# Nanobody mutations at a serine-centred site on D-alanine--poly(phosphoribitol) ligase subunit 2

A serine at the start of a helix, flanked by aspartate and methionine, is the landmark of this site. The target is D-alanine--poly(phosphoribitol) ligase subunit 2 from an Acidobacteriota bacterium, possibly one domain of it, and the binder is a nanobody. Every structure and outcome here is predicted rather than measured.

Target sequence: MDFSTDWVREIQTLFAEKLFVEVESPDTDLFQQGILDSMSLVELLLQLEQTYGFTVSIMDLDTEDIRTIRKIAELVSARVPAPALVKVR

Starting nanobody: EVQLVESGGGLVQPGGSLRLSCAASGRTFSKAAMGWFRQAPGQEREFVALISPSGGFTDYSDSAKGRFTISRDNAKNTVYLQMNSLKPEDTGVYFCAALEVRGGIHWYWGQGTQVTVSS

A model of the two together, with the target as the first chain:
Amino acid sequence: MDFSTDWVREIQTLFAEKLFVEVESPDTDLFQQGILDSMSLVELLLQLEQTYGFTVSIMDLDTEDIRTIRKIAELVSARVPAPALVKVR
Amino acid sequence: EVQLVESGGGLVQPGGSLRLSCAASGRTFSKAAMGWFRQAPGQEREFVALISPSGGFTDYSDSAKGRFTISRDNAKNTVYLQMNSLKPEDTGVYFCAALEVRGGIHWYWGQGTQVTVSS
Repeated sequence: MDFSTDWVREIQTLFAEKLFVEVESPDTDLFQQGILDSMSLVELLLQLEQTYGFTVSIMDLDTEDIRTIRKIAELVSARVPAPALVKVR
Repeated sequence: EVQLVESGGGLVQPGGSLRLSCAASGRTFSKAAMGWFRQAPGQEREFVALISPSGGFTDYSDSAKGRFTISRDNAKNTVYLQMNSLKPEDTGVYFCAALEVRGGIHWYWGQGTQVTVSS
């Protein structure tokens, strides 16, 4: 079982359910496609905190860390302990 | 491009209230998320509050929750921070910030307004 694949699915589901955007590919450029704008970026960070306990100052956020769902999954997985064992069940 | 001018700072006693205003100019105000940050002497600038472009989402630091309220009036291109139950620890320079997303994350900052909470 691949934890990075689990996080990609988690973030895709979060986009679909909380941001109301179906993002089929985890490599879609979220800025170029207009999926992340000032409103949805703020909501994304709020949802990551509420759902996974992930926090980062928006001031410290690097654009490239969140350019794609895969990058967001990598960012969250590096800072959140095995969340599938704690949050999902 | 966004230009930001803060006002409303001053000296206030502990437990008091202040309302900060930030006047924004530029074509992107209604599309920008707006925030307040603060910096005490010798400290790093820290997040206080953030509000989405429509005003539909707000976020607060732990220290601001329950005491501070961010709001915006897009007709006046103005964002506000209502600060209640002020403590000496809230002392610092308060900066208005605009977050513009244009192929990436871009921050614009005002020059700051001083808030001093002291007996």

Numbering is sequential along each chain and follows no antibody scheme. Initially, the nanobody's Lys31 and Leu99 make backbone hydrogen bonds to that serine, Ser38. CDR2 lies over target Met39, Val42 and Glu43, while CDR3 reaches target Phe31, Leu41, Ile58 and Ile66. Each round mutates the working design, the best nanobody so far, and is compared with it.

## Round 1: A32L + I105F

Binder Ala32 in CDR1 grazes target Ser38. Ile105 in CDR3 rests against target Phe31, Leu41 and Ile66, with a backbone hydrogen bond to Thr63. Enlarging both is expected to hurt badly. No reliable pose emerges, so contacts cannot explain the loss.

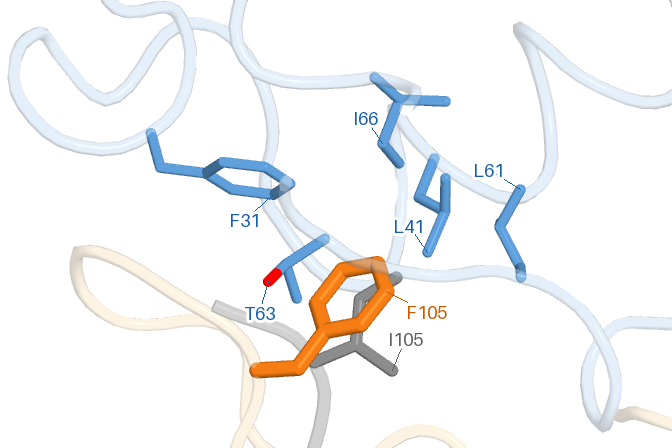
I105F beside Phe31, Leu41, Leu61, Thr63 and Ile66, with the old side chain gray, the new one orange and target residues blue. Only one of the repeated predictions is pictured each time, with dashes for its possible hydrogen bonds; the description keeps to bonds found in a majority of the models.

## Round 2: L50Y + L99I + E100S

Binder Leu50 in CDR2 contacts target Val42. In CDR3, Leu99 bonds to target Ser38 and touches Ile58, while Glu100 brushes Ser38. The variant comes out far behind in the prediction, without a dependable pose. Tyrosine's bulk or isoleucine's branching may fit poorly.

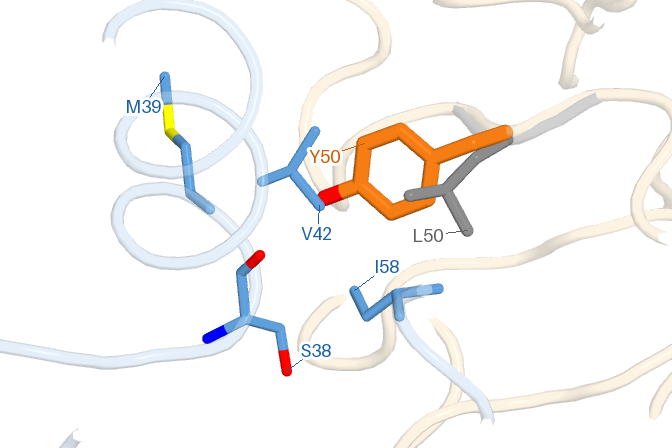
L50Y laid onto the earlier design's pose, with target Ser38, Met39, Val42 and Ile58.

## Round 3: A32H + E100H + I105F

Binder Ala32 and Glu100 lightly touch target Ser38, and Ile105 occupies the hydrophobic patch around target Phe31. These mutations are expected to hurt.

His32 still grazes Ser38, His100 has no stable contact, and the backbone bond to Ser38 shifts from binder Lys31 to Ala33. Phe105 adds packing against target Ile58, Leu61, Asp62 and Thr63, so broader contact there does not guarantee a better design.

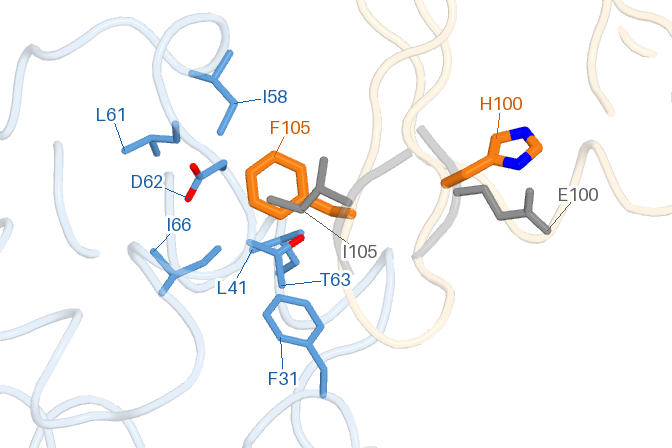
I105F and E100H with target Phe31, Leu41, Ile58, Leu61, Asp62, Thr63 and Ile66.

## Round 4: G103W + I105F

Binder Gly103 in CDR3 skims target Phe31, Thr63 and Arg67, near Ile105's patch. The prediction puts this pair far behind and yields no trustworthy pose. Two added aromatic side chains may crowd the loop.

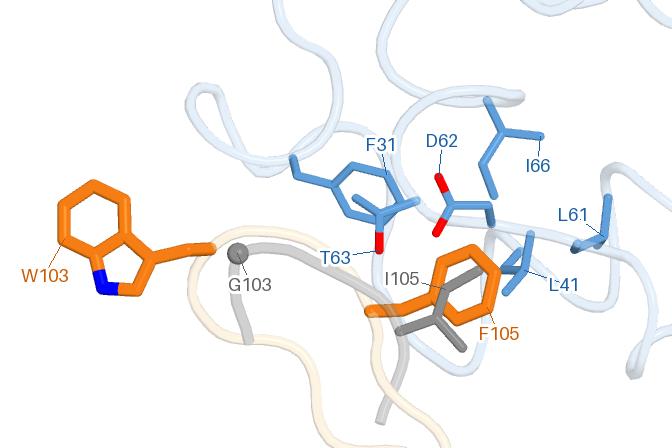
I105F and G103W with target Phe31, Leu41, Leu61, Asp62, Thr63 and Ile66.

## Round 5: L50F + V101I

Binder Leu50 meets target Val42, and Val101 in CDR3 sits against target Phe31, Asp37 and Ser38. The larger replacements come out behind in the prediction. The pose is uncertain, leaving limited room at either position as a tentative explanation.

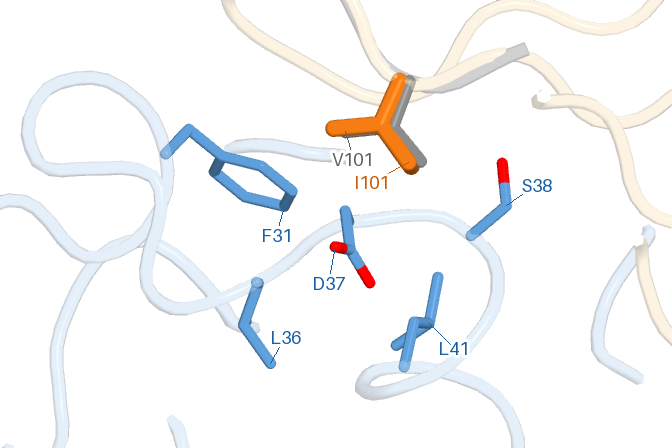
V101I with target Phe31, Leu36, Asp37, Ser38 and Leu41.

## Round 6: D59L + R102N + I105F

Binder Asp59 in CDR2 lies near the like charge of target Glu49, Arg102 has no lasting contact, and Ile105 touches target Phe31, Leu41 and Ile66. This combination is expected to help and becomes the working design.

Leu59 packs against target Val42 and Glu43. Phe105 keeps the earlier contacts and extends over target Leu61, Asp62 and Thr63, while Asn102 stays clear. Binder Leu99 loses its bond to Ser38, and Trp107 leaves target Met59. Less repulsion and more hydrophobic packing plausibly outweigh those losses, though no mutation earns the credit alone.

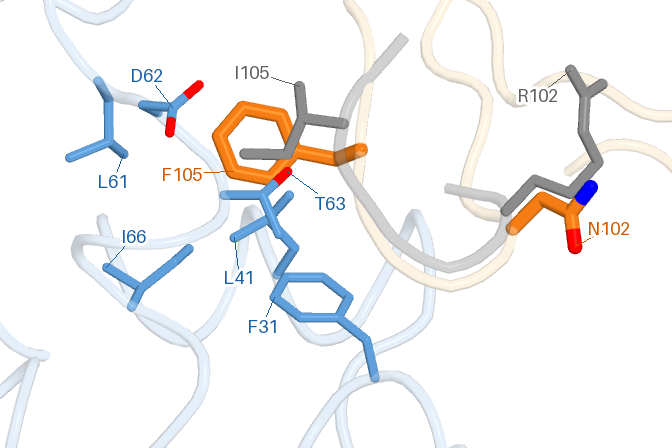
I105F and R102N with target Phe31, Leu41, Leu61, Asp62, Thr63 and Ile66.

## Round 7: L99F + V101T + G103S

Binder Leu99 now contacts target Ser38 and Leu41, Val101 meets target Phe31, Asp37 and Ser38, and Gly103 bonds through its backbone to target Arg67. The changes are expected to hurt severely, and no convincing pose forms. A ring at 99 or a hydroxyl beside Phe31 could be responsible.

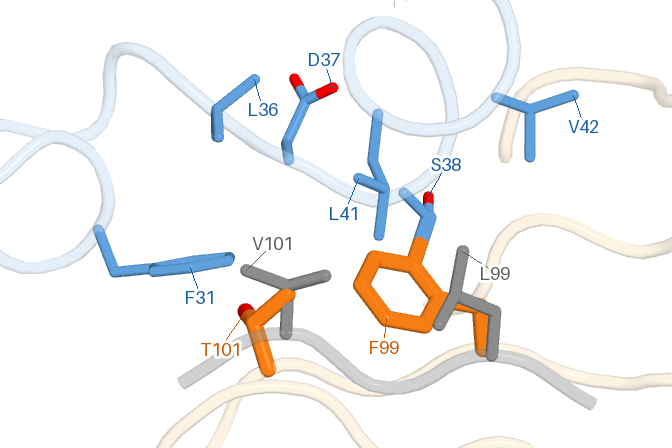
V101T and L99F with target Phe31, Leu36, Asp37, Ser38, Leu41 and Val42.

## Round 8: V101I + F105I + W107F

Binder Val101 and Phe105 both touch target Phe31, while Trp107 in CDR3 covers target Val42 and Ile58. The trio comes out behind in the prediction.

Ile101 retains valine's partners, but Ile105 loses target Asp62 and Phe107 loses Val42. The binder's Leu99 also leaves target Leu41, and Gly103 releases Arg67. The smaller side chains at 105 and 107 probably cover the surface less well.

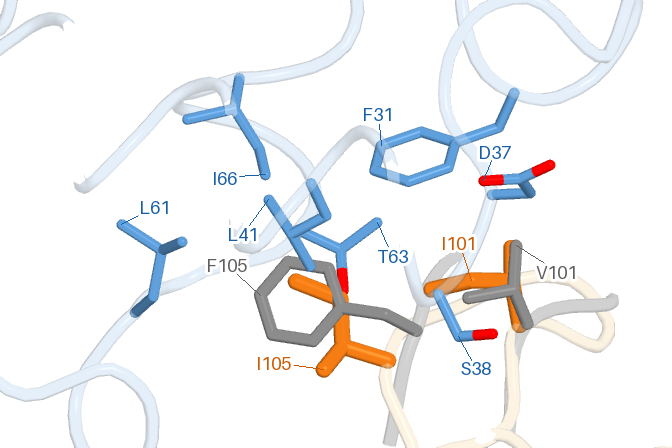
F105I and V101I with target Phe31, Asp37, Ser38, Leu41, Leu61, Thr63 and Ile66.

## Round 9: F57K + G103H

Binder Phe57 in CDR2 leans on target Met39, and Gly103 makes its backbone bond to target Arg67. The pair comes out ahead in the prediction and is carried forward.

Lys57 and His103 preserve those interactions, while binder Leu99 slips off target Leu41. The contacts do not explain the gain, although lysine may suit this acidic target.

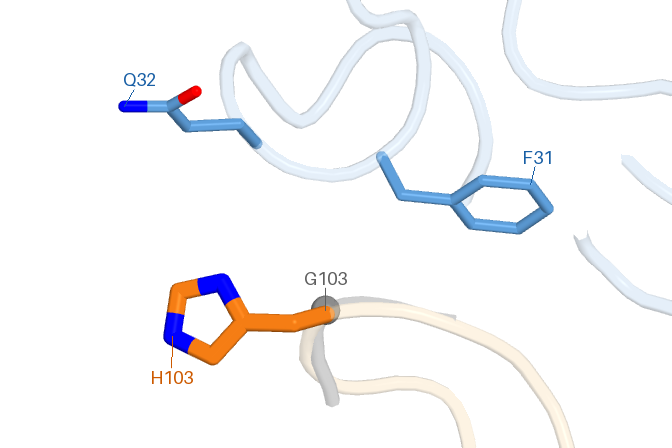
G103H with target Phe31 and Gln32.

## Round 10: T58A + L59D + H103E

Binder Thr58 grazes target Met39, Leu59 spans target Met39, Val42 and Glu43, and His103 bonds to target Arg67. Replacing them is expected to hurt.

Ala58 still grazes Met39, Glu103 keeps the backbone bond, and binder Leu99 regains target Leu41. Asp59 packs only on Met39 and brings negative charge near Glu43, a likely cost consistent with round 6.

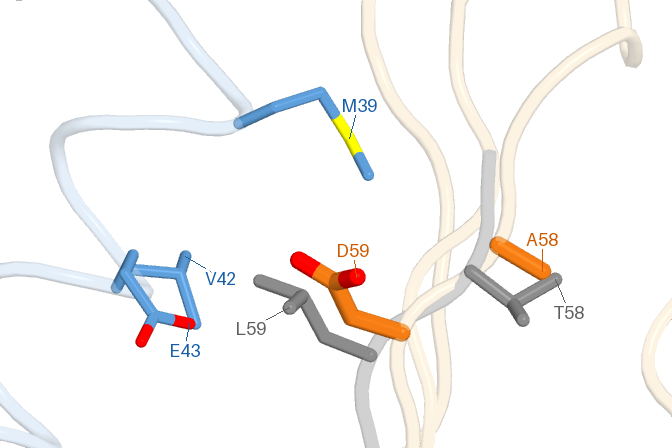
L59D and T58A with target Met39, Val42 and Glu43.

## Round 11: T28S + T58A

Binder Thr28 in CDR1 makes no regular contact, and Thr58 only brushes target Met39. The variant comes out about level in the prediction and is not adopted. Its contacts are unchanged, suggesting that round 10's loss arose at position 59 or 103.

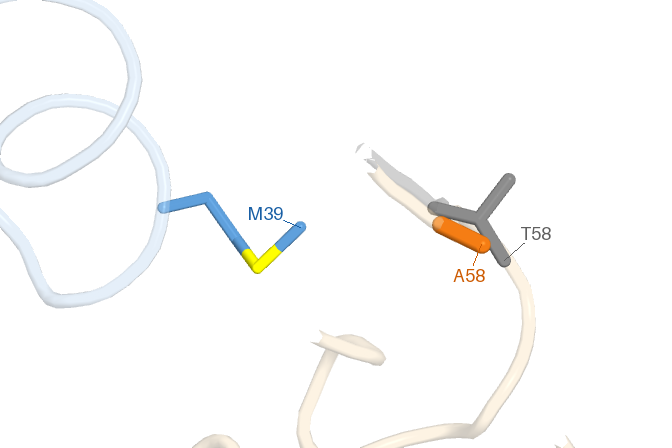
T58A with target Met39.

## Round 12: G104T + F105Y

Binder Gly104 skims target Phe31 and Thr63, while Phe105 fills the adjoining patch and bonds to Thr63. These mutations are expected to hurt greatly.

Thr104 packs against Thr63. Tyr105 keeps the ring's packing partners but trades the Thr63 bond for one to target Leu61's backbone, and binder Trp109 leaves target Ile58. Accommodating the hydroxyl, or losing glycine's flexibility, may displace the loop.

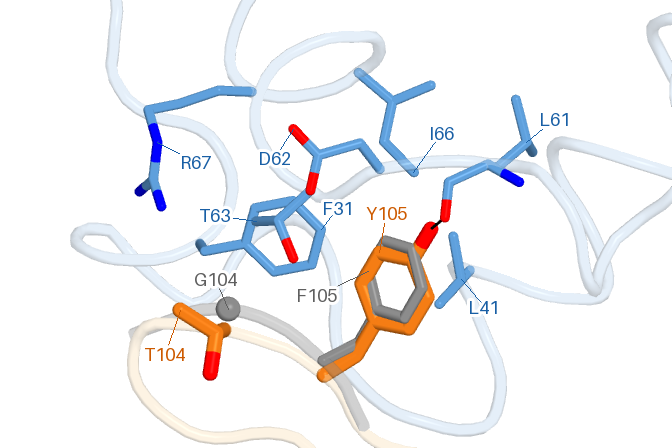
F105Y and G104T with target Phe31, Leu41, Leu61, Asp62, Thr63, Ile66 and Arg67.

## Round 13: S52G + K57N + F105M

Binder Ser52 and Lys57 both press on target Met39, and Phe105 lies against target Phe31 and its neighbours. In the prediction, this variant falls behind.

Gly52 and Asn57 scarcely reach Met39, Met105 loses Phe31, and binder Arg45 leaves target Met59. Thinner packing in both loops is a plausible cause.

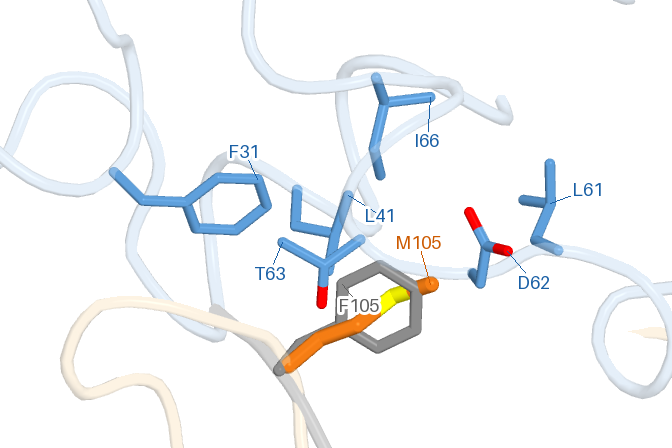
F105M with target Phe31, Leu41, Leu61, Asp62, Thr63 and Ile66.

## Round 14: A33S + L59Y

Binder Ala33 in CDR1 touches target Ser38, and Leu59 covers target Met39, Val42 and Glu43. Adding hydroxyl-bearing side chains is expected to hurt.

Ser33 hydrogen-bonds to Ser38, and binder Leu99 recovers target Leu41. Tyr59 bonds to Glu43 and reaches target Leu46 but abandons Met39 and Val42. The new bonds apparently fail to repay that lost hydrophobic contact.

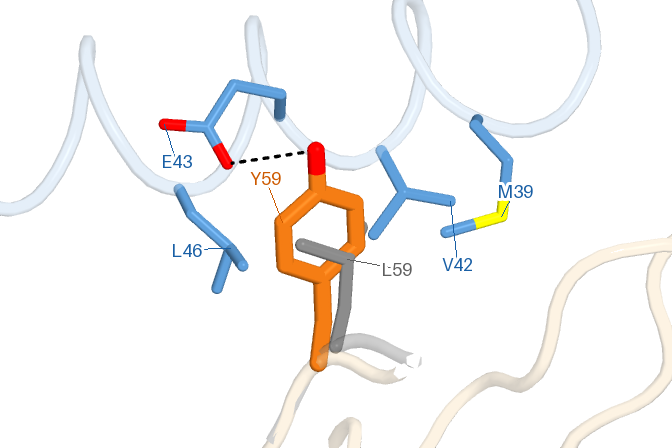
L59Y with target Met39, Val42, Glu43 and Leu46.

## Round 15: L99F + F105V

Binder Leu99 rests on target Ser38, while Phe105 spans the patch between target Phe31 and Leu61. The variant comes out far behind in the prediction.

Phe99 adds target Leu41 and Val42, but Val105 retains only Thr63. Valine is probably too short for the patch, although Phe99 may also contribute, as in round 7.

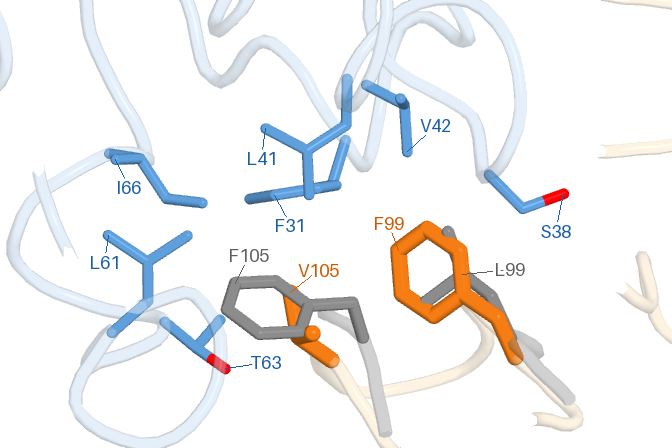
F105V and L99F with target Phe31, Ser38, Leu41, Val42, Leu61, Thr63 and Ile66.

## Round 16: L50R + I51D + T58K

Binder Leu50 packs against target Met39 and Val42, while Ile51 and Thr58 graze Met39. Charging these positions is expected to hurt heavily, and no credible pose results. Arginine may suit the hydrophobic surface poorly, and aspartate may disturb the nanobody's fold at a normally buried position.

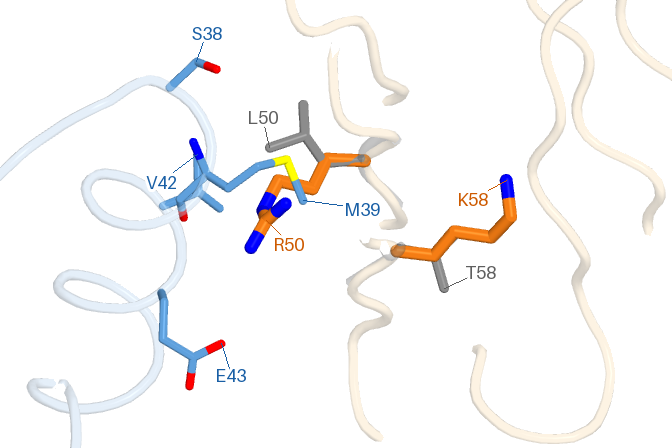
L50R and T58K laid onto the earlier design's pose, with target Ser38, Met39, Val42 and Glu43.

## Round 17: A32L + S54D

Neither binder Ala32 in CDR1 nor Ser54 in CDR2 consistently touches the target at this stage. The pair comes out ahead in the prediction and joins the working design.

Leu32 and Asp54 also lack steady contacts, so the interface offers no explanation. A32L was part of round 1's large loss, suggesting that its context matters.

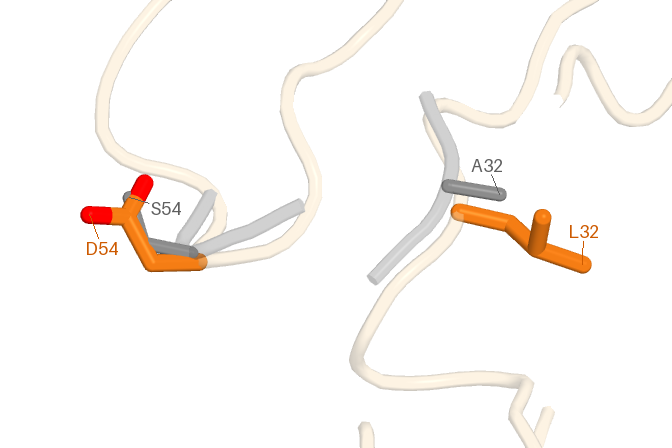
A32L and S54D, with no target residue close enough to be drawn.

## Round 18: T58L + L99Y

Binder Thr58 brushes target Met39, and Leu99 sits against target Ser38. The prediction places this variant far behind, with no reliable pose. As with Phe99, a ring may fit poorly beside the serine, though Leu58 cannot be excluded.

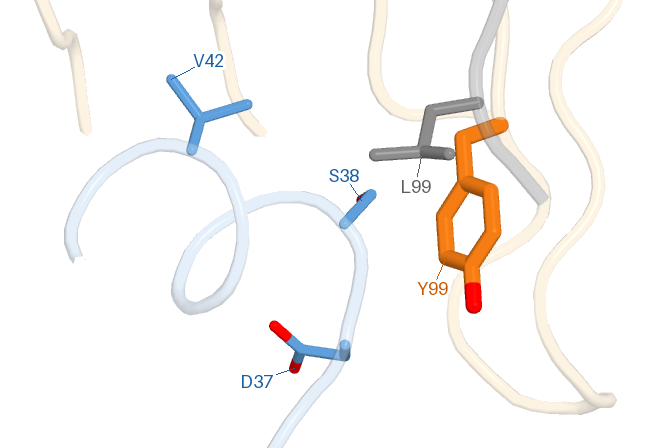
L99Y with target Asp37, Ser38 and Val42.

## The final design

The best design comes from round 17 and carries A32L + S54D + F57K + D59L + R102N + G103H + I105F. It comes out far ahead of the start in the prediction, with a confidently modelled interface.

Final nanobody: EVQLVESGGGLVQPGGSLRLSCAASGRTFSKLAMGWFRQAPGQEREFVALISPDGGKTLYSDSAKGRFTISRDNAKNTVYLQMNSLKPEDTGVYFCAALEVNHGFHWYWGQGTQVTVSS

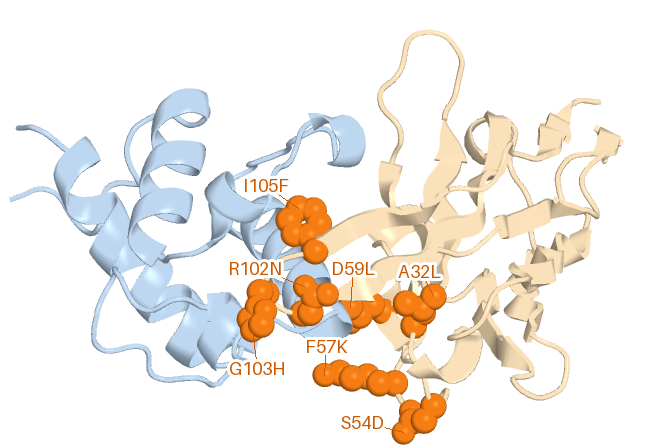
The final complex, with the target pale blue, the binder pale orange and side chains that differ from the start as orange spheres.

## What this target wants from a binder

The predictions favor phenylalanine at binder position 105, covering target Phe31, Leu41, Leu61 and Ile66 while its backbone bonds to Thr63. Variants replacing it with Ile, Met, Val or Tyr all fall behind, although each carries other mutations.

Around target Met39 and Val42, they favor leucines at binder positions 50 and 59, supported by Ser52 and Lys57. Near target Ser38, they favor keeping the binder's aliphatic Leu99 and Val101. Binder His103 holds a backbone bond to target Arg67, while Trp107 and framework Phe37, Arg45 and Trp109 cover target Ile58 and Met59 between them. Binder Phe47 meets target Val42 and Leu46, and Glu44 bonds to target Ser57.

The predictions disfavor variants with negative charge at binder position 59, rings at 50 or 99, or several new charges in CDR2. Overall, they favor preserving well-fitted hydrophobic packing over trading it for extra hydrogen bonds.